The binder covers a surface built from a long loop, a short strand and parts of two helices on a serine/threonine protein kinase from Mycolicibacterium insubricum. Every structure and outcome described here is computed, not measured.

The target sequence, possibly a single domain of the kinase: MLPPGIDGNGCAPDTAGSTQPSIVCKGSGTAGDPSRLTLTGAGDKAGLDAAFNQVVNRTKVVLCPGNIQSPGPWRRSAAPQVSAGTLMCGWQDKTPVVAWTDESRLLVVVAEGAPGVDALTALYRWWTTHS

The starting minibinder, 79 residues long: GVENFSPEEKKAYEEAAEIMKDFMPERFAKIIAENLISNGLYEDIRELLERYKRGELSKEEFAKEVLRVQRENLPVPQQ

Structure prediction before any mutation:
């Protein structure tokens, strides 16, 4: 299932030669929403962690807005005692990035926003309301 | 970031990351150490390093204590 606020009609398979299946989706165009969302499926936990680590390796990692751990275990409000995966906030050059794993679905998601003032804050707030 | 650390902060960062890399990917160990020291927790890390050097903590216990400092001082992402 795609996160809310992502247009499923704007998704296509990623042809970049990844060894794991990936889908790239365009954002809806709404300010503060991601401009691009990349979803990569893993076969197991080790593959999930390796895929996430590759994203981390190409990202200048910073704390998430609000002094929040990055990378850090993220929690659903419905199950606040249980980690659902790992989330990271950062920058790839001038592009703000929020990336996370969903361990139950074996999925790595990378959300990219448009550059701009407070762009990472806007992207993280999108994540808090759409994943 | 690390580029702005004092010599004492940089030493603590390097030592903590070196110990923790036995238990997590090295990049994650470096990010955790950098985040804690950048957020006013240098003294906490320095004290844990001293306990490790005195033999009061194993490498594994050191890593667990650093993660405890992170958990107690930095909130986690929540949806």
């Amino acid at each position: 299932m795609l996160p809310p606020g992502i247009d499923g009609n704007g998704c296509a398979p990623d042809t970049a030669g990844s060894t794991q299946p990936s889908i790239v989706c365009k954002g809806s165009g709404t300010a503060g929403d991601p401009s691009r969302l990349t979803l990569t499926g893993a076969g197991d936990k080790a593959g999930l962690d390796a895929a996430f680590n590759q994203v981390v390796n190409r990202t200048k990692v910073v704390l998430c807005p609000g002094n929040i751990q990055s990378p850090g275990p993220w929690r659903r409000s419905a199950a606040p005692q249980v980690s659902a995966g790992t989330l990271m906030c950062g920058w790839q050059d001038k592009t703000p990035v929020v990336a996370w794993t969903d361990e139950s679905r074996l999925l790595v998601v990378v959300a990219e926003g448009a550059p701009g003032v407070d762009a990472l804050t806007a992207l993280y707030r999108w994540w808090t309301t759409h994943s | 970031g690390v580029e702005n650390f004092s010599p004492e902060e940089k030493k603590a960062y390097e030592e903590a990351a070196e110990i923790m890399k036995d238990f997590m990917p090295e990049r994650f160990a470096k990010i955790i150490a950098e985040n804690l020291i950048s957020n006013g927790l240098y003294e906490d890390i320095r004290e844990l390093l001293e306990r490790y050097k005195r033999g009061e903590l194993s490498k594994e216990e050191f890593a667990k204590e650093v993660l405890r400092v992170q958990r107690e001082n930095l909130p986690v992402p929540q949806q």

The binder's second helix sets R27, F28, I31 and N35 against the target between F52 and P71. Binder Q70 and L74 meet target Q69, and the binder's tail pairs with the target's strand beside W74 and W127. Each trial edits the template, meaning the best design so far, and edited positions always belong to the binder.

Trial 1 makes F to L at position 28 and L to F at position 74, which leaves a weaker predicted binder. In the template, F28 rests against target F52, N53, V56 and P71, and L74 against Q69. The variant cannot be placed reliably, so its new contacts are unknown.

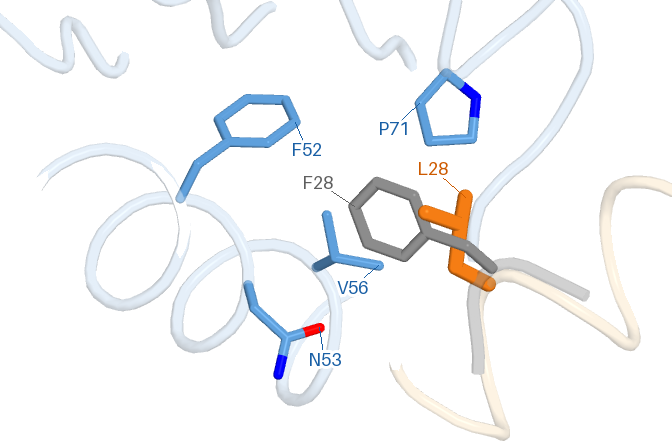
F to L at position 28 near target F52, N53, V56 and P71, with the old side chain gray, the new one orange and target residues blue. Here and below, any dashes link polar atoms that lie close in one sampled model; the description keeps to bonds found in a majority of the models.

In trial 2, the likely effect of I to N at position 31 and Q to N at position 70 is weaker predicted binding. No clear pose emerges, but asparagine may be too polar to replace I31 against target V61 and P71, or too short to keep Q70's hydrogen bond to target Q69.

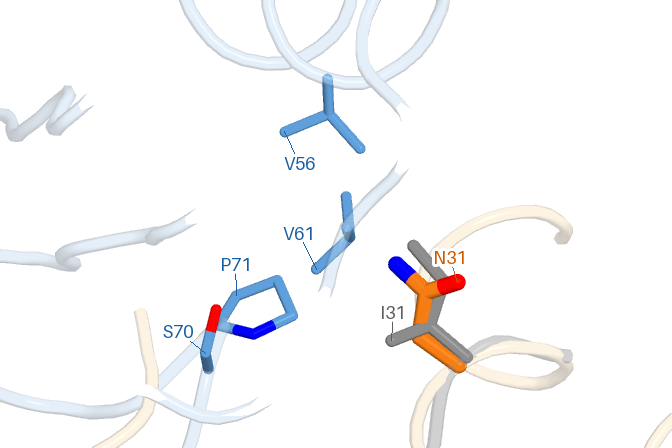
I to N at position 31, laid onto the template's pose, near target V61 and P71.

Carrying R to K at position 27, E to L at position 34 and V to A at position 76, the trial 3 binder is impaired in modelled binding. The template's R27 hydrogen-bonds to the backbone of target T59, V76 touches target P73, and E34 has no steady partner. With the variant's placement uncertain, the cause stays open.

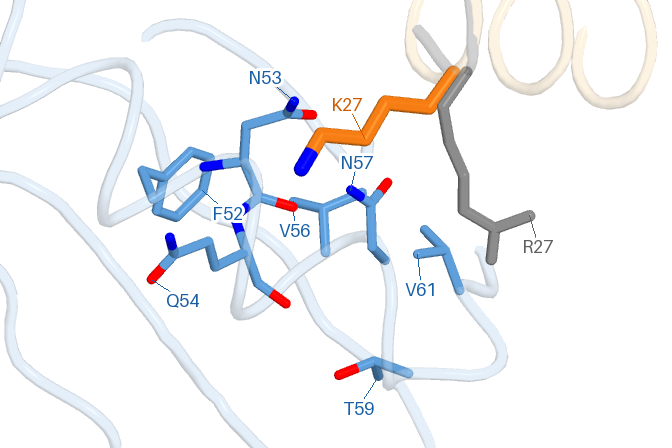
R to K at position 27, laid onto the template's pose, near target N57 and T59.

In trial 4, E to D at position 34 with N to F at position 39 is predicted to weaken binding. Both lie on the second helix, where N39 only grazes target L63 and N67. These sparse contacts do not explain the loss, and the variant has no dependable pose.

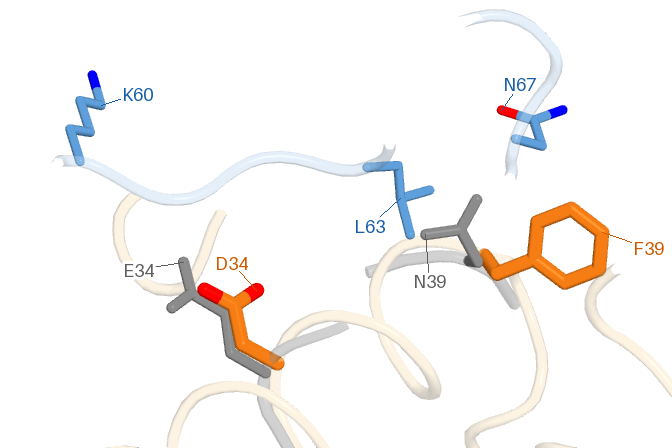
N to F at position 39 and E to D at position 34, near target K60, L63 and N67.

Trial 5 combines I to R at position 31, L to M at position 74 and Q to I at position 79, decreasing computed affinity. The new contacts are unresolved. Arginine brings charge to a nonpolar patch, however, and isoleucine cannot reproduce Q79's side-chain hydrogen bond to the backbone of target W127.

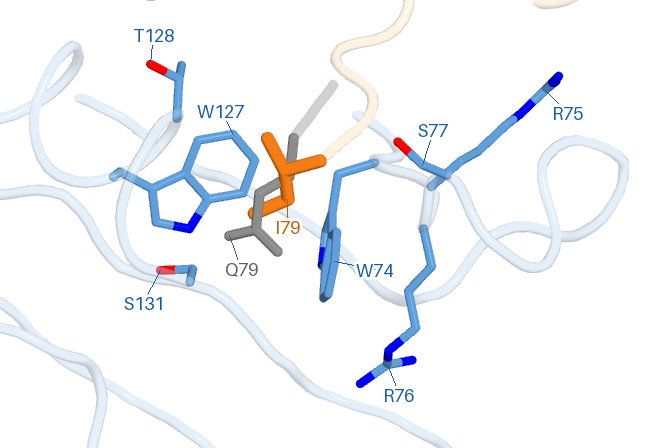
Q to I at position 79, near target W74, W127 and S131.

Trial 6 makes L to F at position 74 and P to A at position 77, leaving a far stronger predicted binder. F74 keeps the backbone hydrogen bond to target Q69 and also reaches the nonpolar L63. A77 gives up proline's contacts with target I68, G72 and L87, but stays against W74 and W127 and adds a backbone hydrogen bond to P73. Unlike proline, alanine has a backbone NH to donate, which may improve strand pairing. Both edits enter the template and share the credit.

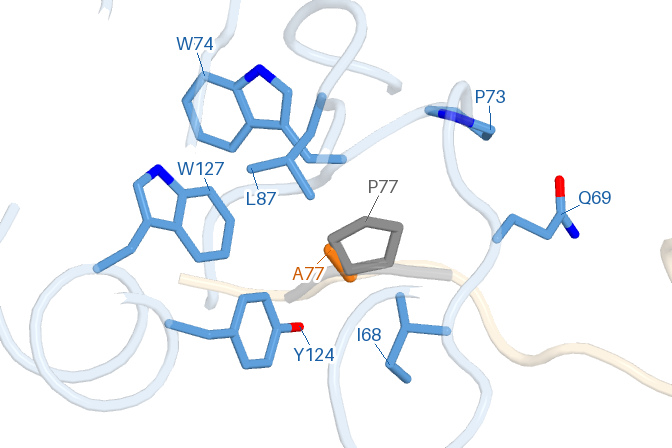
P to A at position 77, near target P73, W74 and W127.

In trial 7, the likely effect of F to Y at position 74 and A to Y at position 77 is much weaker modelled binding. Y74 keeps the same partners, while Y77 gains target T128 but loses the bond to P73. Binder I31 and N35 also lose contact with target P71 and L63, respectively, suggesting that the added bulk shifts the binder.

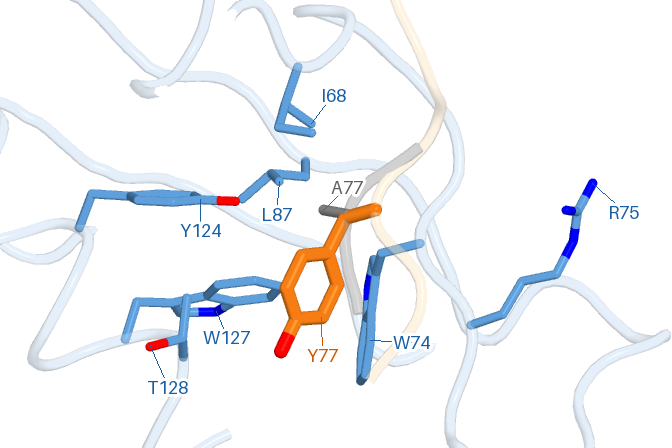
A to Y at position 77, near target W74, W127 and T128.

Carrying R to Y at position 27, F to S at position 28 and N to Y at position 39, the trial 8 binder is greatly impaired in predicted binding. It finds no convincing pose. Serine is probably too small to cover target P71 as F28 does, though either tyrosine could also contribute.

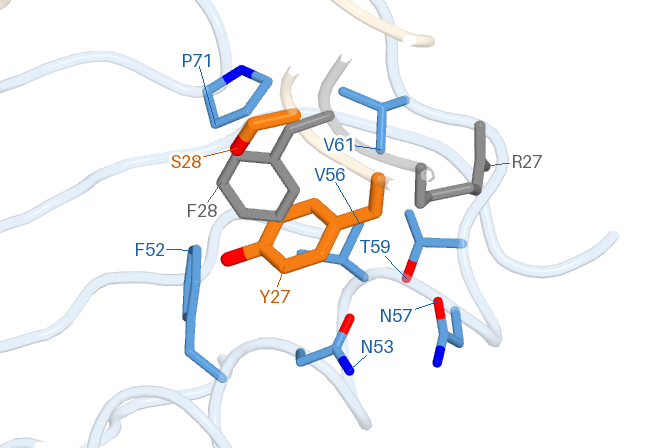
R to Y at position 27 and F to S at position 28, near target N53, T59 and P71.

In trial 9, F to L at position 28, I to T at position 31 and Q to F at position 78 are predicted to weaken binding sharply. The geometry is uncertain, but two side chains over target P71 shrink, and phenylalanine cannot supply Q78's hydrogen bond to target S77.

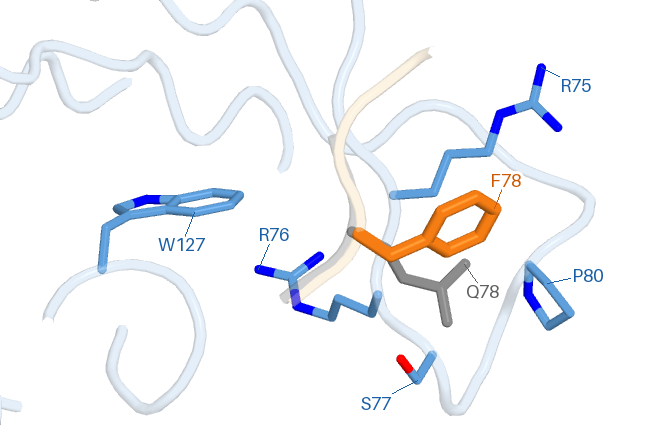
Q to F at position 78, near target R76, S77 and P80.

Trial 10 pairs A to L at position 77 with Q to I at position 79, decreasing expected affinity. L77 reaches target L87, Y124 and T128 but loses the bond to P73, and I79 drops the hydrogen bonds to the backbone of target W127 and H130. Extra nonpolar contact apparently does not repay these losses.

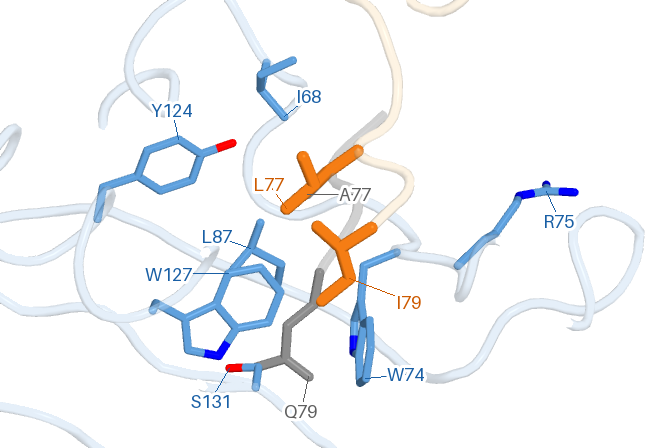
Q to I at position 79 and A to L at position 77, near target W74, L87 and W127.

Trial 11 makes N to Q at position 35 and Q to R at position 70, leaving a stronger predicted binder. Q35 preserves the contact with target L63 and the hydrogen bond to the S70 backbone. On the fourth helix, where the template's Q70 simply touches target Q69, R70 hydrogen-bonds to both Q69 and the P71 backbone. Arginine's reach is a plausible cause, though it is not tested alone. Both edits are kept.

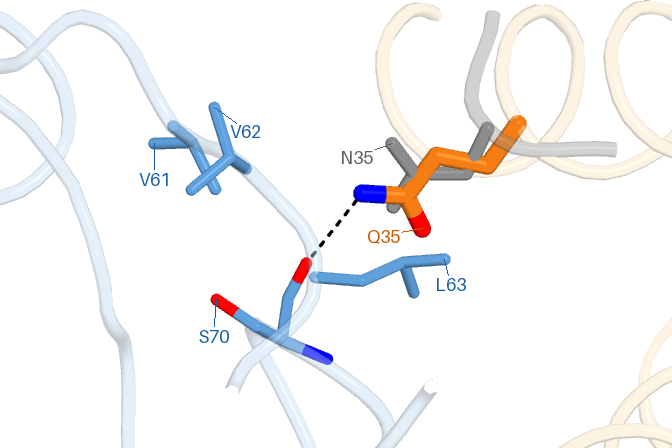
N to Q at position 35, near target L63 and S70.

In trial 12, the likely effect of R to T at position 70, V to Y at position 76 and Q to Y at position 79 is far weaker computed binding. T70 loses arginine's hydrogen bonds, and Y79 loses the one to target W127. Y76 spreads onto target Q69 and R75, seemingly without compensating.

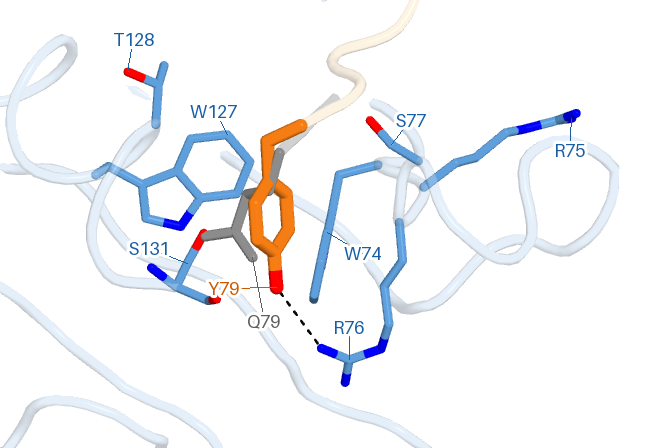
Q to Y at position 79, near target W74, W127 and S131.

Carrying R to V at position 27, P to Y at position 75 and V to S at position 76, the trial 13 binder is severely impaired in modelled binding. The template's P75 and V76 lie against target I68 and P73. Disturbing that nonpolar fit, or R27's bond to target T59, may matter, but no trustworthy pose confirms it.

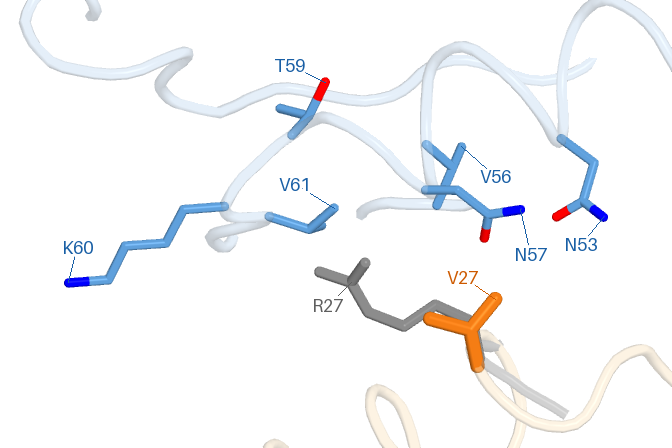
R to V at position 27, laid onto the template's pose, near target N57 and T59.

In trial 14, Q to A at position 35, P to H at position 75 and Q to L at position 79 weaken computed binding. A35 lets go of target L63 and S70 and touches Q69 instead, H75 trades target I68 for N67, and L79 loses glutamine's side-chain hydrogen bonds. Binder F74 also loses its bond to Q69, so the cost may be spread widely.

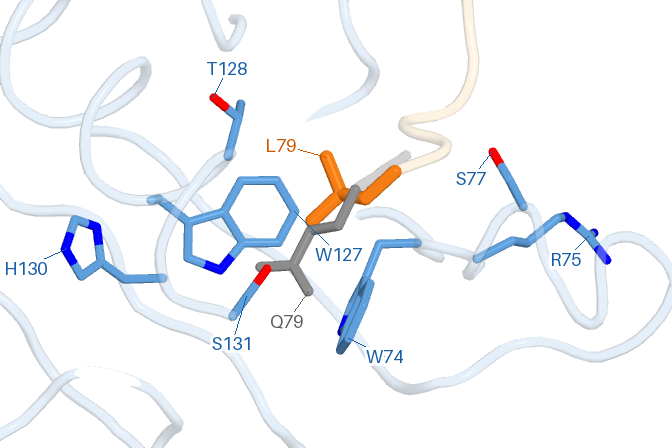
Q to L at position 79, near target W74, W127 and T128.

Trial 15 pairs F to S at position 28 with Q to D at position 35, greatly decreasing predicted affinity. The variant has no settled placement. Serine removes the ring over target P71, and aspartate may put an unwelcome charge beside target L63 and the S70 backbone.

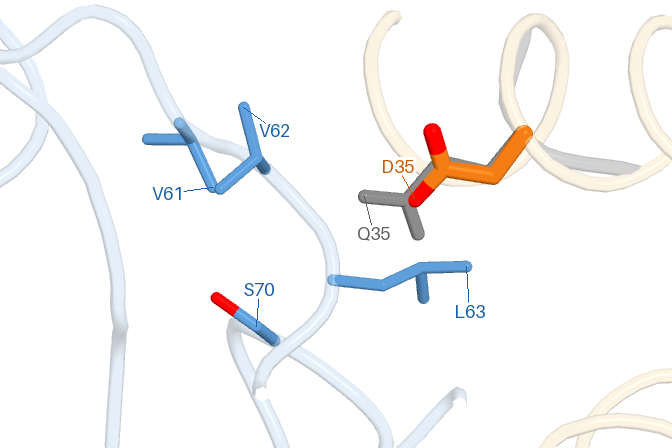
Q to D at position 35, laid onto the template's pose, near target L63 and S70.

Trial 16 makes F to L at position 74 and Q to E at position 79, leaving a binder expected to be weaker. L74 no longer reaches target L63, and E79 loses target W127 and T128. Glutamate has glutamine's shape but lacks its amide donor, which may explain the missing bond to W127.

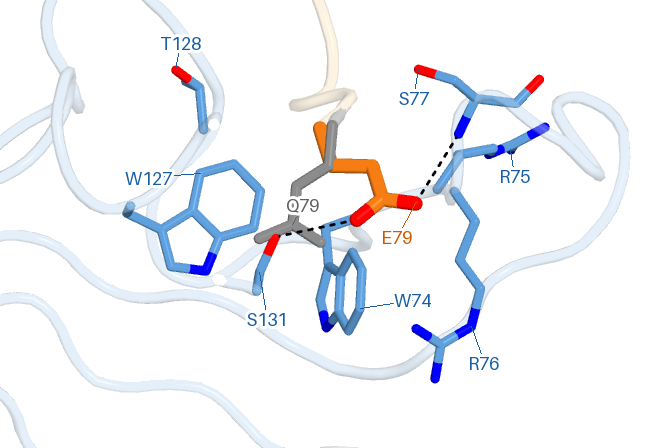
Q to E at position 79, near target R76, W127 and S131.

In trial 17, the likely effect of P to F at position 25 and F to N at position 74 is much weaker predicted binding. The template's P25, in a loop, just brushes target N53, while F74 covers target L63. Crowding at the first site or lost nonpolar cover at the second is possible, but the new pose is undetermined.

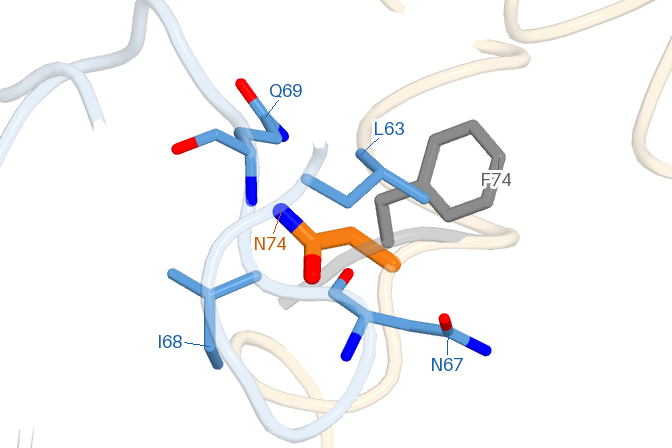
F to N at position 74, laid onto the template's pose, near target L63 and Q69.

Carrying I to M at position 31 and Q to M at position 79, the trial 18 binder is impaired in predicted binding. Both methionines keep their predecessors' neighbours, but M79 lacks the hydrogen bonds to target W127 and S131, and binder F28 slips off target F52 and V56. Either loss could contribute.

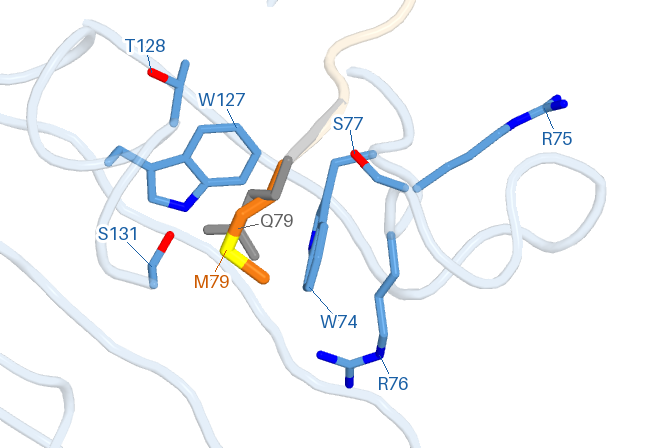
Q to M at position 79, near target W74, W127 and S131.

In trial 19, R to N at position 27, F to H at position 28 and D to E at position 44 are predicted to strengthen binding. N27 exchanges the bond to target T59 for hydrogen bonds to N53 and N57. H28 gives up target F52 and V56, but keeps a ring against P71 and hydrogen-bonds to N53. Polar partners seem to suit the asparagines of this target helix. Position 44, on the third helix, makes no steady contact before or after. All three edits are kept.

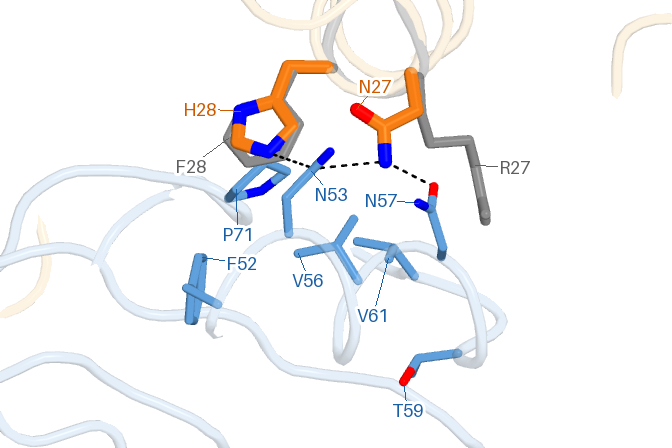
F to H at position 28 and R to N at position 27, near target N53, N57 and P71.

The best design overall comes from trial 19 and differs from the start by N27, H28, Q35, E44, R70, F74 and A77. It is predicted to bind far better than the starting design, and its interface is modelled with confidence.

Its sequence: GVENFSPEEKKAYEEAAEIMKDFMPENHAKIIAEQLISNGLYEEIRELLERYKRGELSKEEFAKEVLRVRRENFPVAQQ

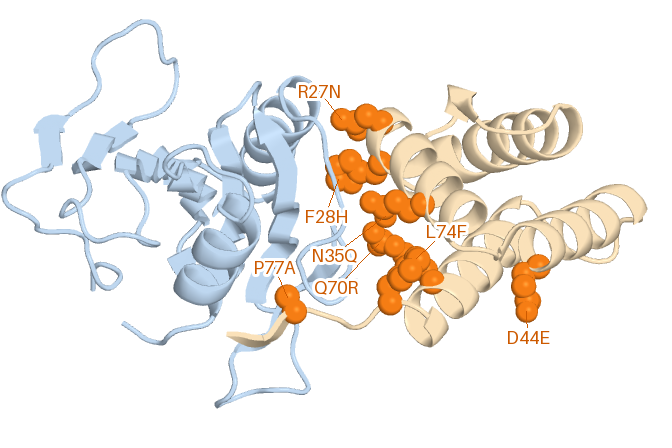
The final complex, with the target pale blue, the binder pale orange and side chains that differ from the start as orange spheres.

Against this target, the predictions favor hydrogen-bonding groups arranged around a few nonpolar contacts. On the binder's second helix, that means a short amide at 27 and a polar ring at 28 for target N53, N57 and P71, isoleucine at 31 over V61, and glutamine at 35 by L63 and S70. Along the target's loop, they favor a long donor at binder position 70 and phenylalanine at 74, with P75 and V76 retained. The binder's tail fares best with a small alanine at 77 for strand pairing and glutamines at 78 and 79, bonding to target S77 and W127.

The predictions disfavor bulk at 77, leucine or serine at 28, polar or charged residues at 31, short side chains at 70, and every replacement tried at 79. Because each trial combines edits, these preferences are inferences about positions working together.